# Editing a minibinder against galactoside O-acetyltransferase

The surface this binder covered on galactoside O-acetyltransferase from Saezia sanguinis consisted of a helix and the strands and loops beside it. Leucines gave it a hydrophobic middle, with charged and polar side chains around them. A 76-residue minibinder lay across this patch using its first two helices.

Target sequence: MPIYRLGEKVPQIDATAWIAPGVQIIGQAQIDAYASIWFGTVIRADNDLVHIGENSNIQDGCVVHNDKGTPVIIDANVTVGHQVMLHSCQVGQGSLIGMQSVLLSGARIGRDSLVGAGSLVTEGKVFPDGVLVMGRPARVVRELTEADRALIQESVRGYKEKAQMYMRELKEFHV

Starting binder sequence: GSGSIEGVFRLVAILLKALKEAENDDEIMMIYLVFLDLADEEEMREMLEESGDEEMLEAFEEVEEIFNEFLKRQEQ

The two are predicted to dock like this:
């Protein structure tokens, strides 16, 4: 499991969090309870804090990095889809970042929001709570409905359950 | 979760409501990608058929119809 300290910058990973094989975590990363980090993701917290909140999932092949002075903060109950690029950005609780999106430095996604797959959130862009955001460059499309928010909650619940299943059942197979 | 019949019922209801509220194909794509990530369509259908709940099976069939028509539009 390639999890590294970098001098005095030491990862802090809750015992209930699941870190898939092949994930790389470097430096001052804080991974809260019941969070899950999926295969091939790289978290390089060599410049500033990367905080992954409770119950949040960072799906396969994500890249998380930041510059000095600009931490990455992923709040509780967030889904970060496959192959998302997160750079010096913040995501409010209960939000979903669609697969292959790019969040650039200073980007802020509000609470209970949805970023559509393949979106580019440009530097310094700040979006309010409860919105659907899409595009390259991303912009607000509309407010989320109750069903949209419920779908996001199902994603969080589903990945939490899936991570628990992987903790029990994933075994290295020697060919 | 969606691995239990109760989780399946919940997911079907949420999907159908979200799909009926979707305003365009980009939003249907969003819902479809979340569905694919969370569930196996054949496994869900089998569980719904075994449950004997015709109303929920019909709801899921409506979800499938919406996805199938969306996929046909993507082939153009």
């Amino acid at each position: 499991m390639p999890i590294y300290r970098l001098g005095e910058k030491v990862p802090q990973i809750d015992a209930t969090a699941w870190i898939a094989p092949g994930v790389q975590i470097i430096g001052q990363a804080q991974i809260d309870a019941y969070a899950s980090i999926w295969f091939g993701t790289v978290i390089r917290a060599d410049n500033d804090l990367v905080h992954i909140g409770e119950n949040s999932n960072i799906q396969d092949g994500c890249v998380v990095h930041n510059d000095k002075g600009t931490p990455v903060i992923i709040d509780a109950n967030v889904t970060v889809g496959h192959q998302v690029m997160l750079h010096s950005c913040q995501v409010g609780q209960g939000s979903l970042i669609g697969m292959q999106s790019v969040l650039l430095s200073g980007a802020r996604i509000g609470r209970d929001s949805l970023v559509g797959a393949g979106s580019l959130v440009t530097e310094g862009k700040v979006f309010p709570d409860g919105v659907l955001v899409m595009g390259r460059p991303a912009r607000v499309v509309r407010e989320l409905t109750e069903a949209d928010r419920a779908l996001i909650q199902e994603s969080v619940r589903g990945y939490k359950e899936k991570a628990q299943m992987y903790m029990r059942e994933l075994k290295e197979f020697h060919v | 979760g969606s691995g239990s019949i109760e989780g399946v019922f919940r997911l079907v209801a949420i999907l159908l409501k979200a799909l009926k509220e979707a305003e365009n194909d980009d939003e249907i794509m969003m819902i479809y990608l979340v569905f694919l990530d969370l569930a196996d369509e054949e496994e869900m259908r089998e569980m719904l058929e075994e449950s004997g709940d015709e109303e929920m099976l019909e709801a899921f069939e409506e979800v499938e119809e919406i996805f199938n028509e969306f996929l046909k539009r993507q082939e153009q």

All structures and binding effects described here were predicted by a model, and none should be taken as an experimental finding. Each design was made from the best one so far, which I call the parent, and compared with it. Edits always refer to binder residues.

## Helix 2 and the nearby loops

The first design carried I31->T in helix 2, and in the prediction it looked like a far worse binder than the parent. I31 had rested against target L151. Threonine still reached that leucine, but it is shorter and carries a hydroxyl, which probably suited a greasy contact poorly. Binder M30 picked up a contact with target G116, while binder R10 stopped packing against target E154 and binder D37 lost its hydrogen bond to target Q59.

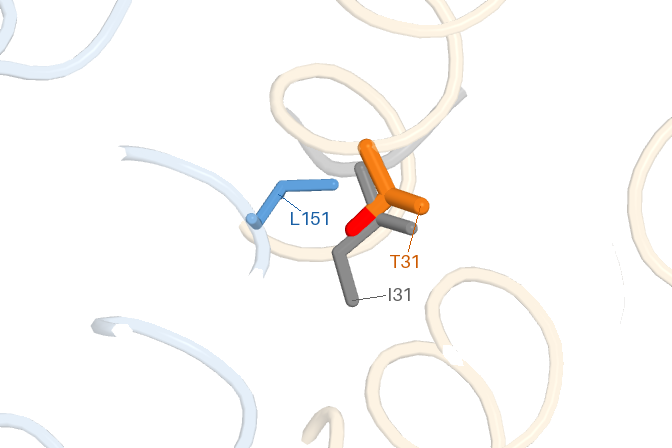
I31->T beside target L151, with the old side chain in gray, the new one in orange and the target's residues in blue. Dashes in these pictures mark polar contacts in a single prediction; only those that persist from model to model count as bonds in the text.

Once E23->T in a loop and E27->N in helix 2 were introduced, the modelled interaction weakened sharply. Position 23 only grazed target R142, before and after. E27 had formed a salt bridge with that arginine and leaned on target L132, whereas the shorter, neutral asparagine offered just a hydrogen bond to the arginine. Binder K17 also lost its salt bridge to target E146, and binder E21 its packing on target T145. Position 27 seemed the likelier cause, though neither edit was tried alone.

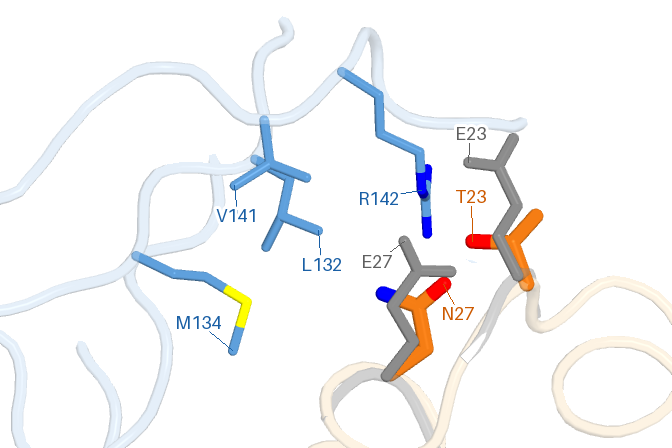
E27->N and E23->T, with target L132, M134, V141 and R142.

With G1->T at the N-terminus and L38->T in helix 2 installed, the binder was predicted to be much inferior. G1 had brushed target E161, and T1 found no lasting partner. L38 had covered target E154 and S155, but threonine reached only the serine. Binder D37 lost its hydrogen bonds to target Q59 and Y159, and binder R10 its packing on target E154. A smaller residue at 38 may have unsettled its neighbours, although the terminal edit could not be ruled out.

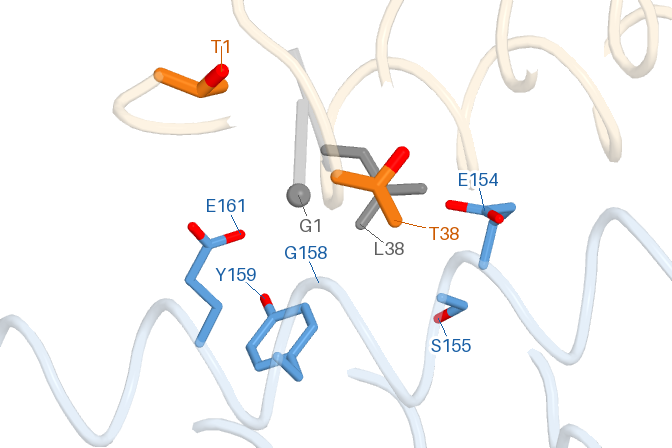
L38->T and G1->T, with target E154, S155, G158, Y159 and E161.

## Helix 1 and the polar site around target H82

When it came to I14->F in helix 1, predicted binding got far worse. I14 had nestled against A150, L151 and E154 on the target helix. With phenylalanine the binder could not be placed reliably, so there were no new contacts to read. A rigid ring plausibly needed more room than the gap between the helices allowed.

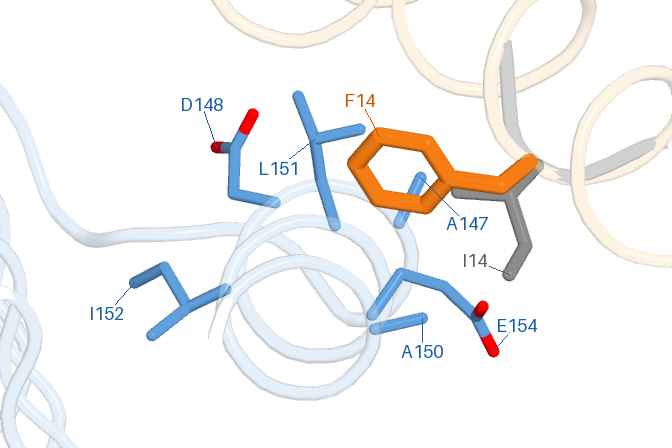
I14->F laid onto the parent's pose, with target A147, D148, A150, L151, I152 and E154.

The design pairing R10->Q in helix 1 with D37->F in helix 2 looked, as modelled, like a much poorer binder than the parent. R10 had packed against target E154 and formed a salt bridge with it, while sitting near the like charge of target R157. D37 had hydrogen-bonded to target Q59, H82 and Y159. No trustworthy arrangement emerged for the new design. Glutamine lacks the charge and phenylalanine the hydrogen-bonding oxygens, so either edit could have been responsible.

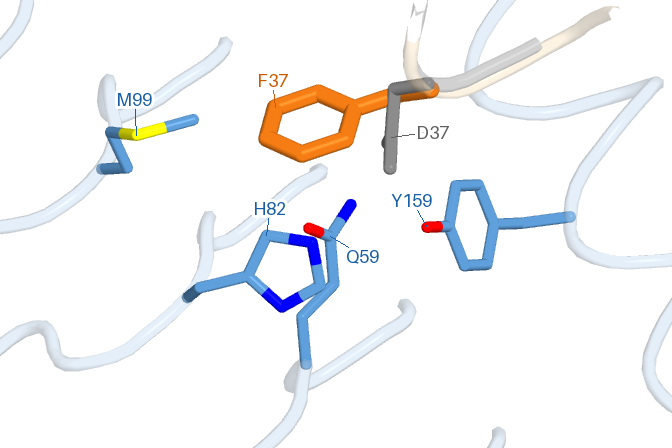
D37->F, with target Q59, H82, M99 and Y159.

After E21->K went into helix 1, the computed interaction weakened. The glutamate had lain against target T145 and hydrogen-bonded to it, while the lysine made no consistent contact. The packing of binder R10 on target E154 disappeared too. A carboxylate can accept a hydrogen bond from threonine and a lysine ammonium group cannot, which may explain the difference.

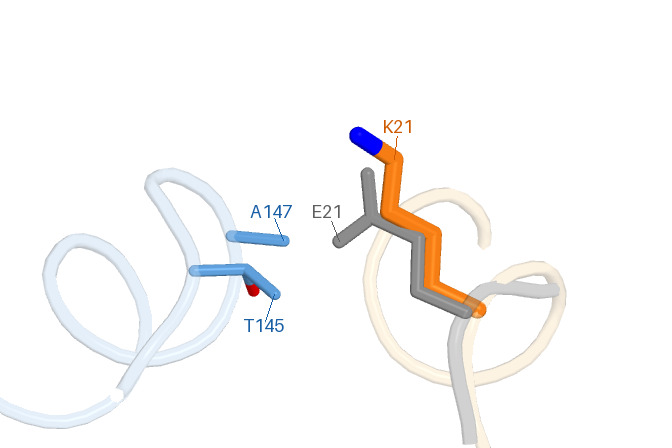
E21->K, with target T145 and A147.

With E21->L and D37->E in place, the binder was expected to prove far inferior. Leucine kept the packing on target T145 but gave up the hydrogen bond. At 37, the aspartate's hydrogen-bond network gave way to packing against target H82 and M99 and a backbone hydrogen bond with target Y159. Binder R10 again lost its packing on target E154. Glutamate preserved the charge, but its extra methylene may have carried the carboxylate past its partners. How the cost divided between the edits remained unclear.

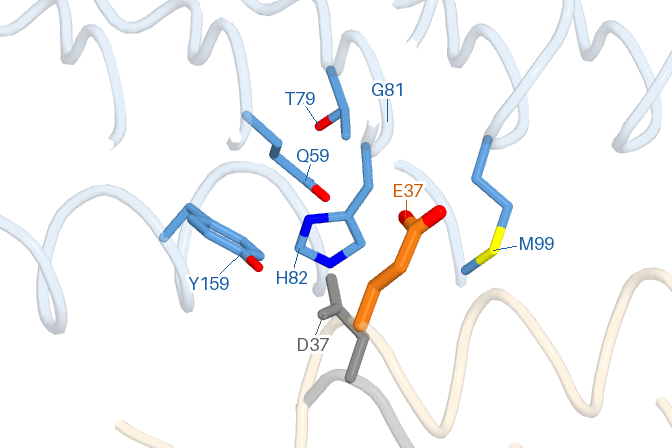
D37->E, with target Q59, T79, G81, H82, M99 and Y159.

As for I14->D, modelled binding to the target got much worse. The isoleucine's packing on target A150, L151 and E154 was replaced by no dependable binding mode. Aspartate would have put a negative charge against a leucine and next to a glutamate, so the cost of shedding water and charge repulsion were both likely contributors.

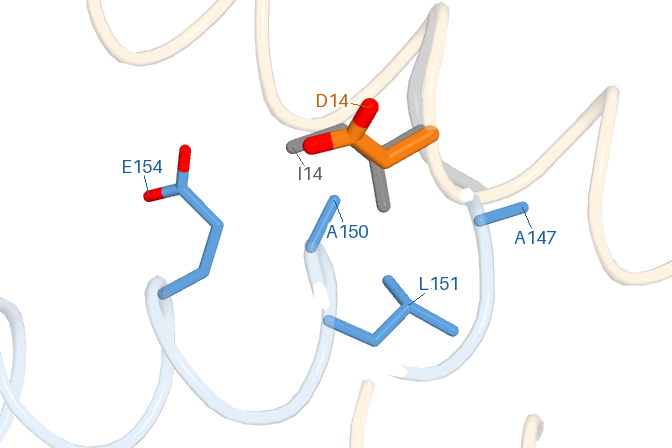
I14->D, with target A147, A150, L151 and E154.

The I14->Y design came out of the prediction looking far worse than the parent. Where isoleucine had fitted against the target helix, tyrosine left the binder's position uncertain. Taken with phenylalanine and aspartate, this suggested that the site needed a side chain both nonpolar and compact.

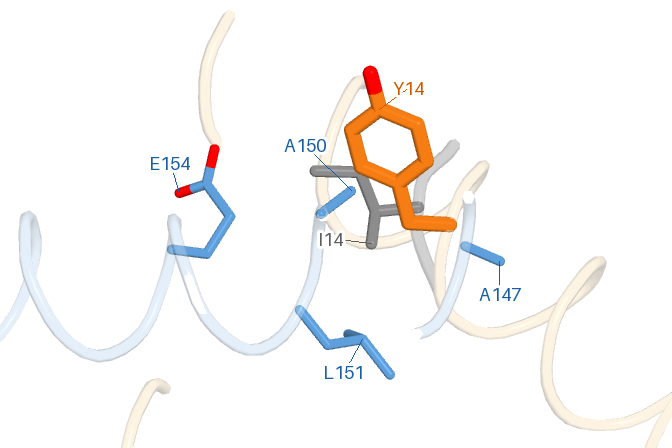
I14->Y beside target A147, A150, L151 and E154.

## Along the target helix from A147 to Y159

Once L38->A was introduced in helix 2, the predicted interaction weakened greatly. Leucine had spanned target E154 and S155, and with alanine the model settled on no convincing complex. A lone methyl group was probably too small to fill that space.

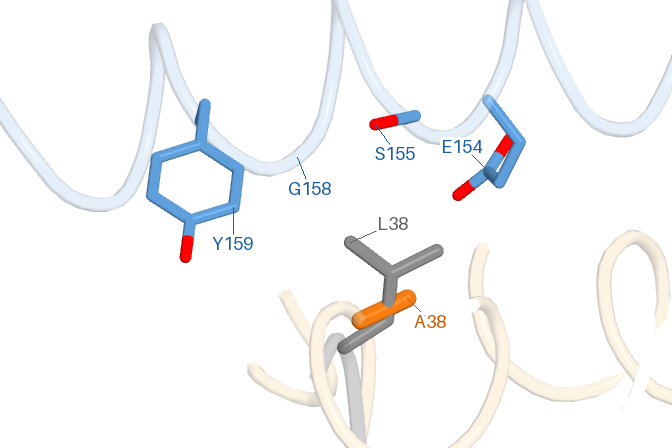
L38->A, with target E154, S155, G158 and Y159.

With D37->E and L38->N installed side by side, the binder was computed to be greatly inferior. E37 again traded the aspartate's network for packing on target H82 and M99 and a backbone hydrogen bond with target Y159. N38 left target E154, hydrogen-bonded to target S155 and lay against both that serine and target Y159. Binder E21 also lost its packing on target T145. The new polar contact apparently could not repay these losses. D37->E had now appeared in two poorly faring designs, but never alone.

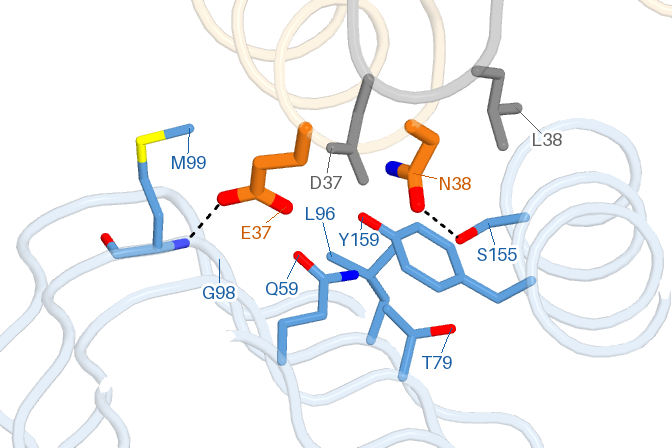
D37->E and L38->N, with target Q59, T79, L96, G98, M99, S155 and Y159.

In the case of V34->I in helix 2, predicted binding got better. Valine had touched only target L151, and isoleucine kept that contact while extending to target L96. The added carbon likely filled spare room between the leucines without changing the side chain's branched, nonpolar character. This design became the parent.

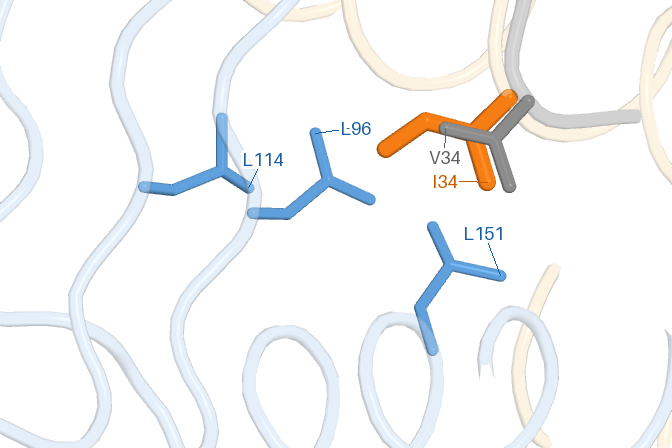
V34->I, with target L96, L114 and L151.

The design adding A18->V in helix 1 and L38->I in helix 2 looked like a better binder in the model than its V34->I parent. A18 had scarcely reached target A147 and D148, whereas valine sat against target A147 and L151. I38 retained the leucine's contacts with target E154 and S155 and added target Y159. Binder E21 ended up near the like charge of target D148, a possible cost that the extra packing seemed to outweigh. Neither edit could be credited separately, and both were carried forward with V34->I.

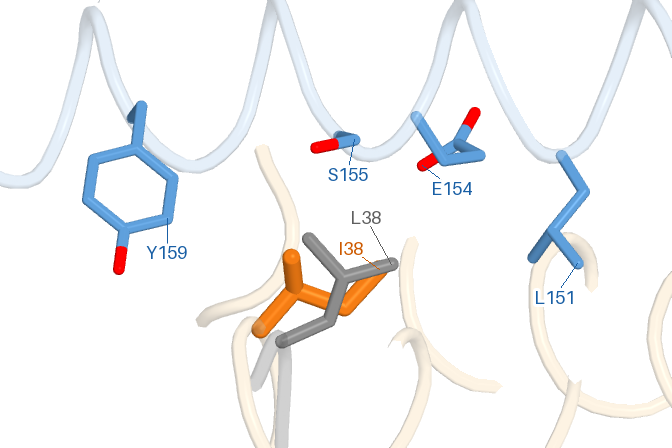
L38->I, with target L151, E154, S155 and Y159.

## Around target E161 and the loops near Y159

When G7->K in helix 1 and K72->E in helix 4 were introduced, the predicted interaction persisted essentially unaltered. G7 had no regular partner, and the new lysine formed a salt bridge with target E161. Position 72 made no steady contact in either form, while binder D37 gained a backbone hydrogen bond with target K162. The added contacts did not explain the flat result, though salt bridges at a rim often gain little because water competes for both charges. Neither edit was kept.

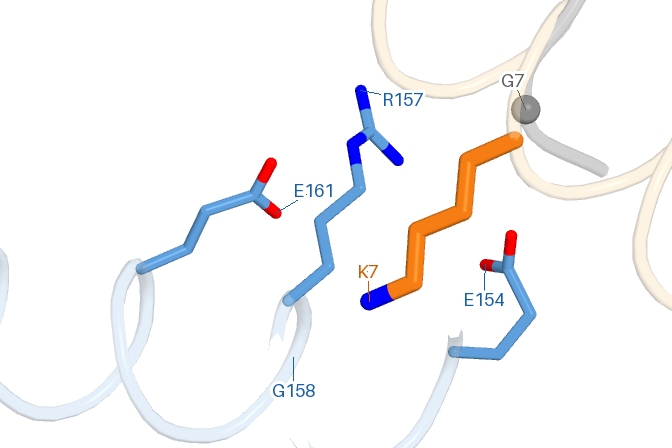
G7->K, with target E154, R157, G158 and E161.

With D37->Q installed in helix 2, the binder was predicted to be inferior to the parent. In place of the aspartate's hydrogen bonds to target Q59, H82 and Y159, glutamine packed against target Q59, G81, H82 and M99. It made backbone hydrogen bonds with target H82 and Y159 and also bonded to the main chain of target M99.

Other contacts shifted too. Binder R10, L33 and I34 gained packing on target R157, A117 and L114, respectively, and binder E21 was no longer close to target D148. However, binder E27 came off target L132 and binder I31 off target L151. The longer, neutral side chain may have reseated the binder at the expense of better-matched contacts, and the edit was dropped.

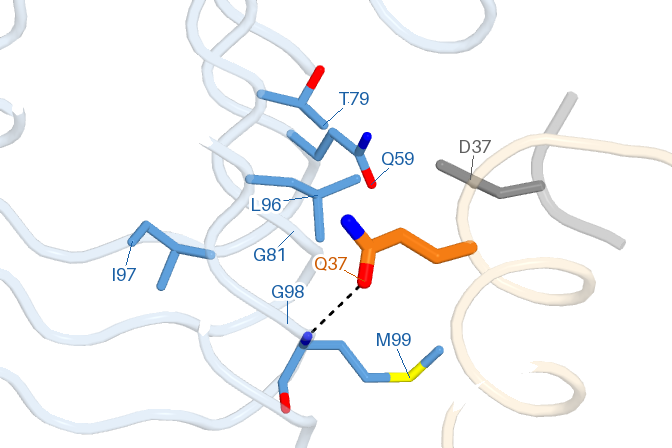
D37->Q, with target Q59, T79, G81, L96, I97, G98 and M99.

## The interface as a whole

The best design carried A18->V, V34->I and L38->I. It was predicted to bind far better than the starting binder, and its interface was modelled with confidence.

Final binder sequence: GSGSIEGVFRLVAILLKVLKEAENDDEIMMIYLIFLDIADEEEMREMLEESGDEEMLEAFEEVEEIFNEFLKRQEQ

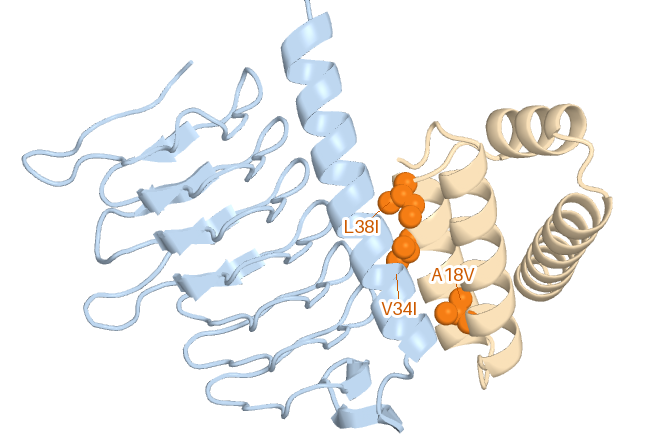
The whole final complex, with the target in pale blue, the binder in pale orange and the side chains that differ from the start as orange spheres.

The predictions favored branched aliphatic side chains around target L151, supplied by binder I14, V18, I31 and I34, with binder M30 covering target L114 and L132 nearby. The clearest single gain was isoleucine at 34, which also reached target L96. Position 38 suited leucine or isoleucine, the latter extending across target E154, S155 and Y159.

Around that core, they favored keeping the binder's original polar residues: a short aspartate at 37 for target Q59, H82 and Y159, glutamate at 21 for target T145, and glutamate at 27 for target R142. Binder R10 stayed paired with target E154, although positions 10 and 27 were only edited alongside others.

The predictions argued against aromatic rings or aspartate at 14, threonine at 31, lysine at 21, alanine at 38 and glutamine at 37. Paired edits also cast doubt on polar residues at 38 and on glutamate or phenylalanine at 37. Overall, they favored small adjustments to nonpolar packing that left the length and charge of these polar anchors alone.